Designing a minibinder against a hemerythrin-like protein

A tryptophan on one helix of the target, a hemerythrin-like domain-containing protein from Chloroflexota, was the landmark of the site covered by an 80-residue minibinder. Every structure and binding effect described here was computed, not measured.

Target sequence: MTEAQAIVEQILDEHKQIHANFKSLGKVSGDIEAAARLQSDKTKDYFVPKSLDDQGRGLSHWKEMLEAIDAGLKAHFNKEETALTEAFRKEGTPELADALHQLLAEHAEINKHVAKLLKDADDIASGGAKIEVWEGSGWGMKVNIERLQAQIAAHAERERELLGRMQTHLSKA

Starting binder: RELTAAELRAEIRELLEELLRYRRRARNASRELREDGRPIKYYALFVLARSDDDDADQLRFVVQLLRDVIREFERAERRQ

Backbone model:
Amino acid sequence: MTEAQAIVEQILDEHKQIHANFKSLGKVSGDIEAAARLQSDKTKDYFVPKSLDDQGRGLSHWKEMLEAIDAGLKAHFNKEETALTEAFRKEGTPELADALHQLLAEHAEINKHVAKLLKDADDIASGGAKIEVWEGSGWGMKVNIERLQAQIAAHAERERELLGRMQTHLSKA
Amino acid sequence: RELTAAELRAEIRELLEELLRYRRRARNASRELREDGRPIKYYALFVLARSDDDDADQLRFVVQLLRDVIREFERAERRQ
Repeated sequence: MTEAQAIVEQILDEHKQIHANFKSLGKVSGDIEAAARLQSDKTKDYFVPKSLDDQGRGLSHWKEMLEAIDAGLKAHFNKEETALTEAFRKEGTPELADALHQLLAEHAEINKHVAKLLKDADDIASGGAKIEVWEGSGWGMKVNIERLQAQIAAHAERERELLGRMQTHLSKA
Repeated sequence: RELTAAELRAEIRELLEELLRYRRRARNASRELREDGRPIKYYALFVLARSDDDDADQLRFVVQLLRDVIREFERAERRQ
């Protein structure tokens, strides 16, 4: 197994872990959304949703999970932008290297999307949200995690296809 | 030409008013349709409340969500 082959395999394995982490975050986001809806349905009664806990631990836990995902994504992207890019330059073709460069340009938008969701969570946690906005915020967190996961999954699928082309190329050399 | 953040916020406000008109007309609408219109209304209000945030991608997403929900109300009215 060449060094380039090993790097390609490591990148593909990291995609699986990133997907699993987002799936877990999606479940937490759904619990927060469901709790916010129950609170909104009882607006005429005093109510504190148990699934969000009184100290905001549900939202705090959600933030911690997204922060871990953010850090993992940044490390993964850095490896692609350095080690993988060098492997493509040294062992690939000009066409493969150019395709990788264009695809890795998508990282900026993904990073921006993650940063936005972290900022939204901070804004919600500040305690400024009215009861009506709380329902919309929970729904928004769930929908935006689904949107981000879809964005990352589509990006990862295009990478997987390109990495498959690189693996085929490496097997012929 | 791409819309500015201010133009996108104005579009969101217009779509919210349209959604509210549809919701008033569709008070006999299905439970599912009523729930779709309610969360997006409040999410759009949350997004609008952050006037110092000019994330055009988020604003365009909200515009698309509002248009999608309004389209569902339009379909429901045609069935009646």

That tryptophan, W139, lay against binder residues P39, I40 and Y43 from helix 2 and L65 from helix 3. Much of the remaining site was charged: target E132 and E135 faced helix 2, while target K116 faced the loop between helices 2 and 3. Each candidate made one substitution in the best design so far, and only predicted improvements were carried forward.

1. A49->Q replaced a helix 2 alanine that had no steady contact with the target. The binder was predicted to be looser than the starting design, and its position on the target became uncertain. The contacts offered no explanation, though the longer side chain may have disturbed the binder's own packing.

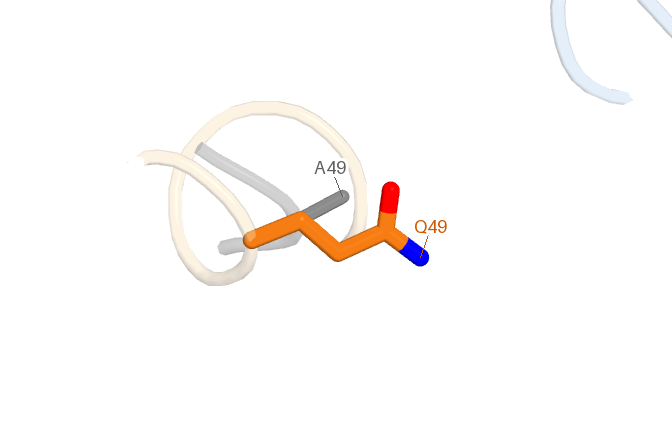
A49->Q is shown with the old side chain gray and the new one orange; target residues, blue in close-ups, are too distant to appear here. Only one of the repeated predictions is pictured each time, with dashes for its possible hydrogen bonds; the text counts only contacts that most of the models share.

2. K41->A shortened a helix 2 lysine, also without a regular target partner. In the prediction, the change seemed to hurt binding. No reliable bound arrangement emerged, so it was unclear whether the lysine's charge or its length had mattered.

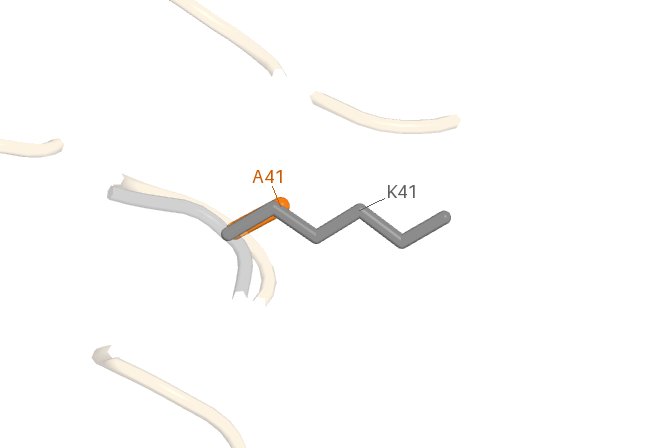
K41->A, with no target residue near enough to draw.

3. D36->L put a hydrophobic side chain in place of a helix 2 aspartate that made no lasting target contact. Predicted binding improved, and the substitution was kept. The leucine found no steady partner either, but the loop's contacts shifted: D55 replaced D53 in a salt bridge with target K116, and the D54 backbone hydrogen-bonded to target K112. The benefit was probably indirect.

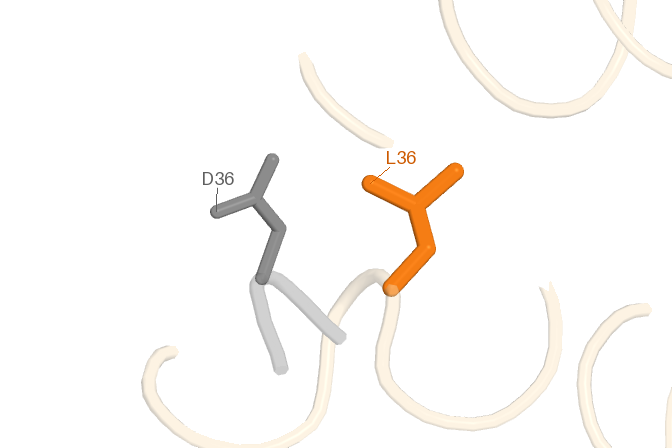
D36->L, with no target residue within drawing range.

4. L45->M exchanged a helix 2 leucine, which did not consistently touch the target, for a more flexible hydrophobic residue. Computed binding afterward was about the same, and leucine stayed. Methionine likewise made no steady contact, which may explain the indifference.

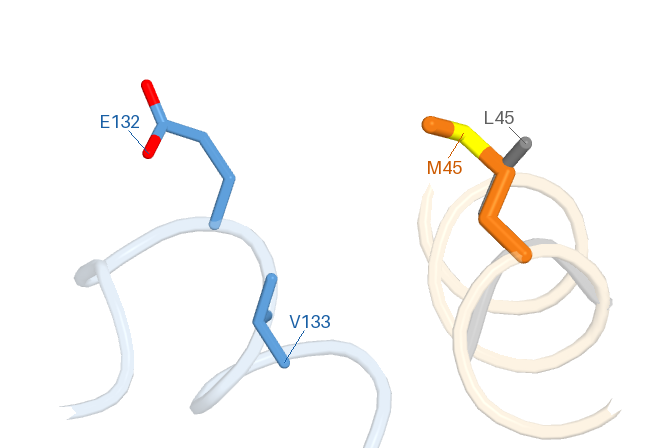
L45->M beside target E132 and V133.

5. D55->N neutralized the loop aspartate that rested against target K116 and formed a salt bridge with it. Introduced into the best design so far, it produced a predicted loss in binding. Asparagine still touched the lysine, but the salt bridge was gone, as was the D54 backbone bond to target K112. Since the two side chains are similar in shape, charge was the likely difference.

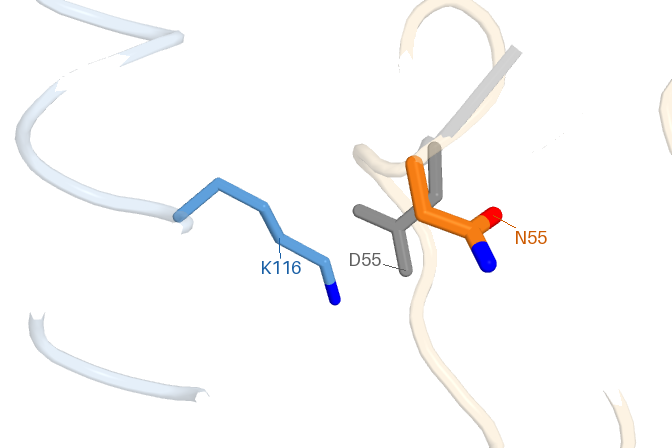
D55->N beside target K116.

6. Y43->I removed a helix 2 tyrosine that lay over target W139 and G140 and hydrogen-bonded to N144. The binder was predicted to be far looser than the best design so far and could not be placed with confidence. A glycine leaves room on a helix surface for a flat ring; isoleucine probably fitted that space poorly, and it had no hydroxyl to offer N144.

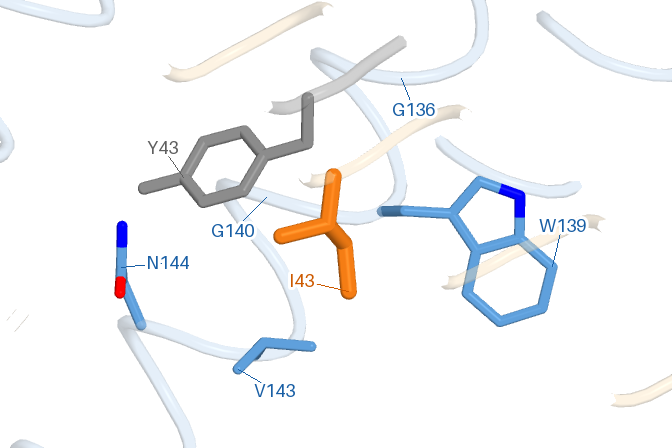
Y43->I among target G136, W139, G140, V143 and N144.

7. Y42->W enlarged the helix 2 aromatic residue that leaned on target E132. The change seemed to hurt modelled binding. Tryptophan touched target V133 as well as E132, so wider contact did not mean a better fit. The larger ring may have crowded this part of the interface.

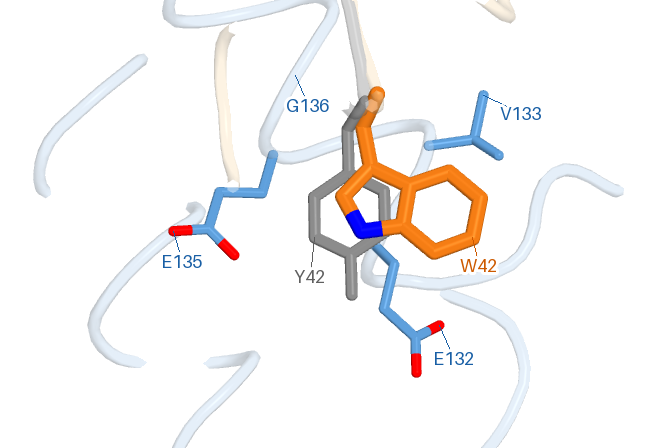
Y42->W near target E132, V133, E135 and G136.

8. Q58->D replaced a helix 3 glutamine that hydrogen-bonded to target D120. For this variant, predicted binding deteriorated. The aspartate paired with target R147 instead, and binder D55 lost its hold on target K116. An amide can donate a hydrogen bond to D120 whereas a carboxylate would repel it, and the new salt bridge apparently did not repay the losses.

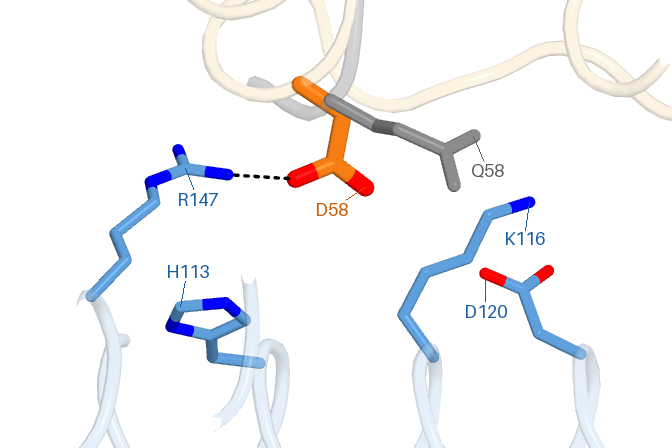
Q58->D among target H113, K116, D120 and R147.

9. R38->L took away a helix 2 arginine that formed a salt bridge with target E135 and a hydrogen bond with target S40. Computed binding was much weaker, and no dependable model of the complex resulted. Leucine could supply neither polar interaction, which likely accounted for the loss.

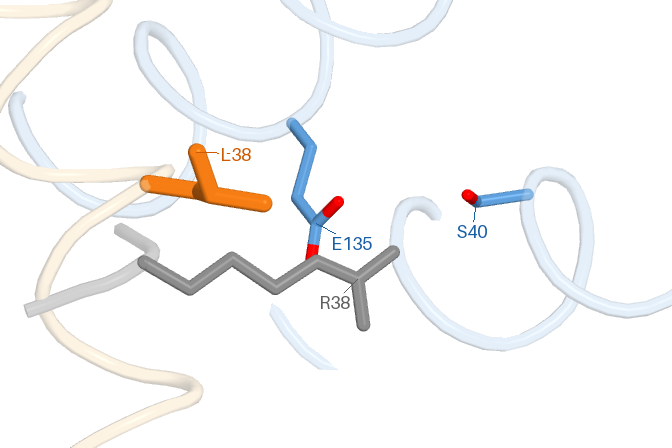
R38->L beside target S40 and E135.

10. L45->F placed an aromatic ring at the helix 2 leucine that still lacked a steady target partner. It produced no net change in predicted binding and was not kept. Phenylalanine did not engage the target either, so the position appeared tolerant of different hydrophobic shapes.

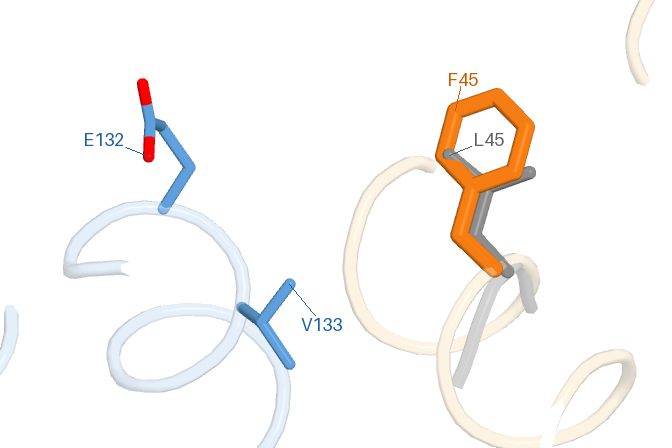
L45->F beside target E132 and V133.

11. D57->S changed a helix 3 aspartate that sat near the like-charged target E109 but formed a salt bridge with target R147. The binder was expected to be looser than the best design so far. Serine made only a hydrogen bond to R147, and the loop lost its bond to target K112 and its salt bridge to K116. The aspartate's attraction seemingly outweighed its repulsion.

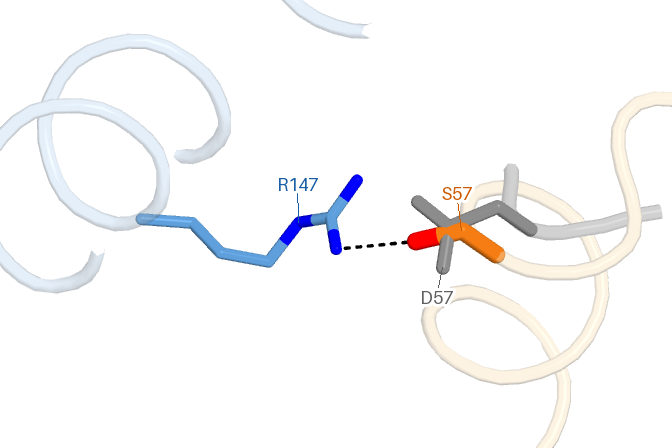
D57->S beside target R147.

12. P39->N replaced the helix 2 proline that rested on target W139. The change seemed to help in the prediction and was carried forward with D36->L. Asparagine kept the tryptophan contact, binder L36 now joined it, and binder E35 formed a salt bridge with target R37. Removing proline's backbone constraint may have let this stretch settle better against the target.

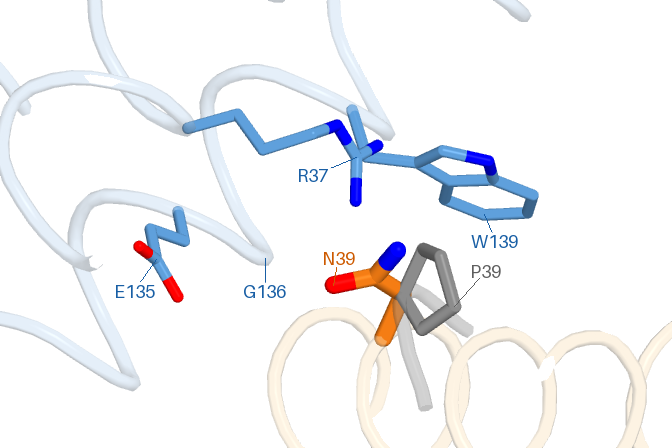
P39->N among target R37, E135, G136 and W139.

13. Y42->W was tried on the updated design, in which the tyrosine touched both target E132 and V133. Predicted binding deteriorated sharply. Tryptophan reached the same two residues, while binder D54 lost its bond to target K112 and D55 its salt bridge to K116. Extra bulk here may have displaced the binder enough to affect the loop.

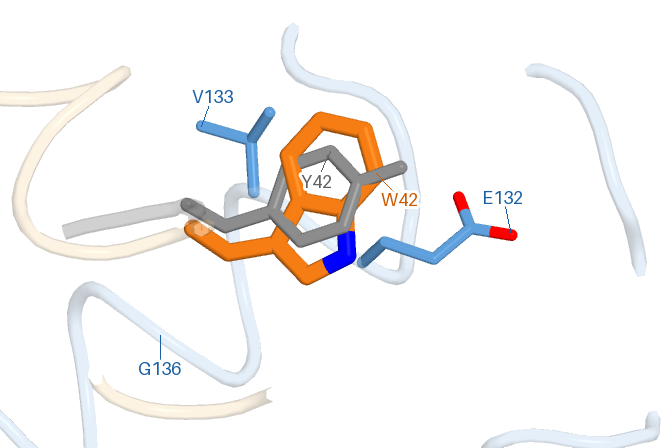
Y42->W near target E132, V133 and G136.

14. R38->H altered the arginine paired with target E135. Modelled binding afterward was weaker. Histidine hydrogen-bonded to E135 and touched target E132, but the salt bridge disappeared, along with the same two loop interactions. Taken with the leucine result, this suggested that a polar residue could only partly stand in for a long, positively charged one.

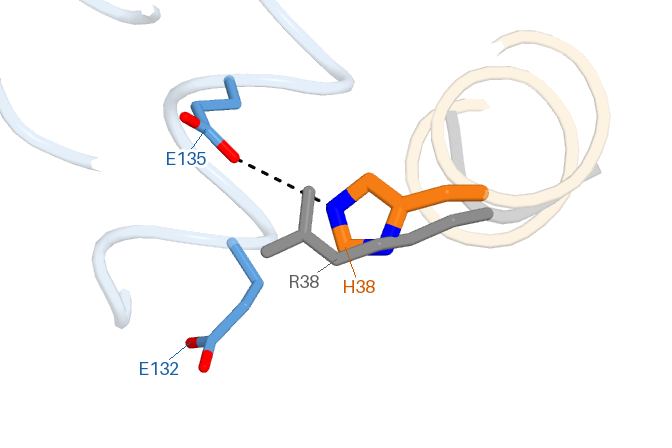
R38->H beside target E132 and E135.

15. E35->L removed the helix 2 glutamate that formed a salt bridge with target R37. Introduced into the best design so far, it produced a loss in computed binding. Leucine lay against the arginine, but nonpolar contact was apparently a poor exchange for a charge pair.

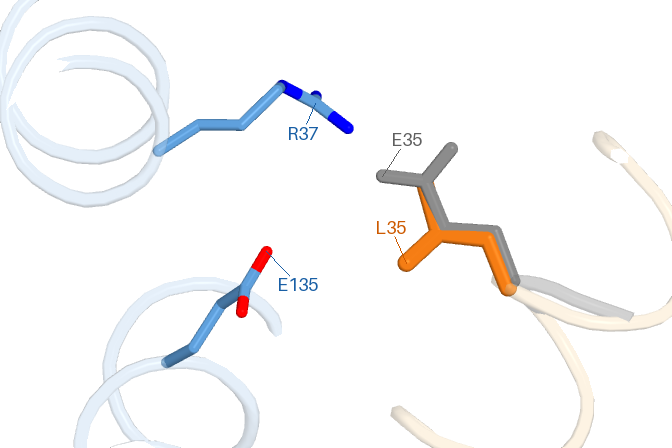
E35->L near target R37 and E135.

16. Y42->G deleted the side chain that lay against target E132 and V133. The binder was predicted to be far tighter than the best design so far, and the substitution was kept. Glycine only grazed target E132, V133 and G136, but its neighbors gained: K41 met E132 in a salt bridge, and Y43 settled against G136. Together with both tryptophan results, this suggested that a ring at position 42 had held helix 2 away from the target.

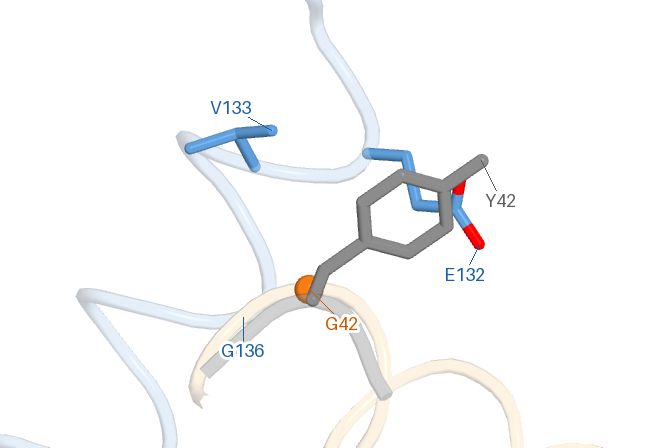
Y42->G near target E132, V133 and G136.

The best design overall was D36->L + P39->N + Y42->G. It was predicted to bind far better than the starting design, with a confidently modelled interface.

Final binder: RELTAAELRAEIRELLEELLRYRRRARNASRELRELGRNIKGYALFVLARSDDDDADQLRFVVQLLRDVIREFERAERRQ

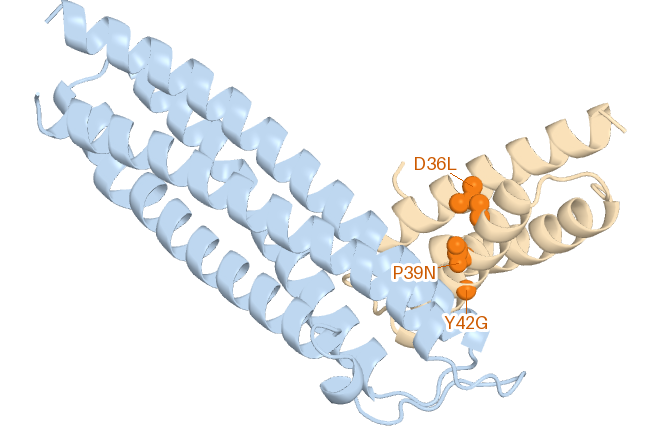
The final complex, with the target pale blue, the binder pale orange and the side chains that differ from the start as orange spheres.

The predictions favored a binder that surrounded target W139, here with L36, N39, I40, Y43 and L65. Tyrosine at 43 suited the flat patch at target G136 and G140 while reaching N144, and leucine at 36 and asparagine at 39 were preferred to aspartate and proline. Position 42 did best with no side chain, whereas 45 accepted each hydrophobic residue tried. Binder F46 covered target I124 and V133, and F61 covered V143 and R147, though neither was varied.

Around that core, the predictions favored matched polar partners: arginine at 38 for target E135, lysine at 41 within reach of E132, acids at 35 and 55 for R37 and K116, aspartate at 57, and glutamine at 58 for D120. They disfavored bulk at 42, isoleucine at 43, glutamine at 49, an acid at 58, and trading a salt bridge for a neutral contact.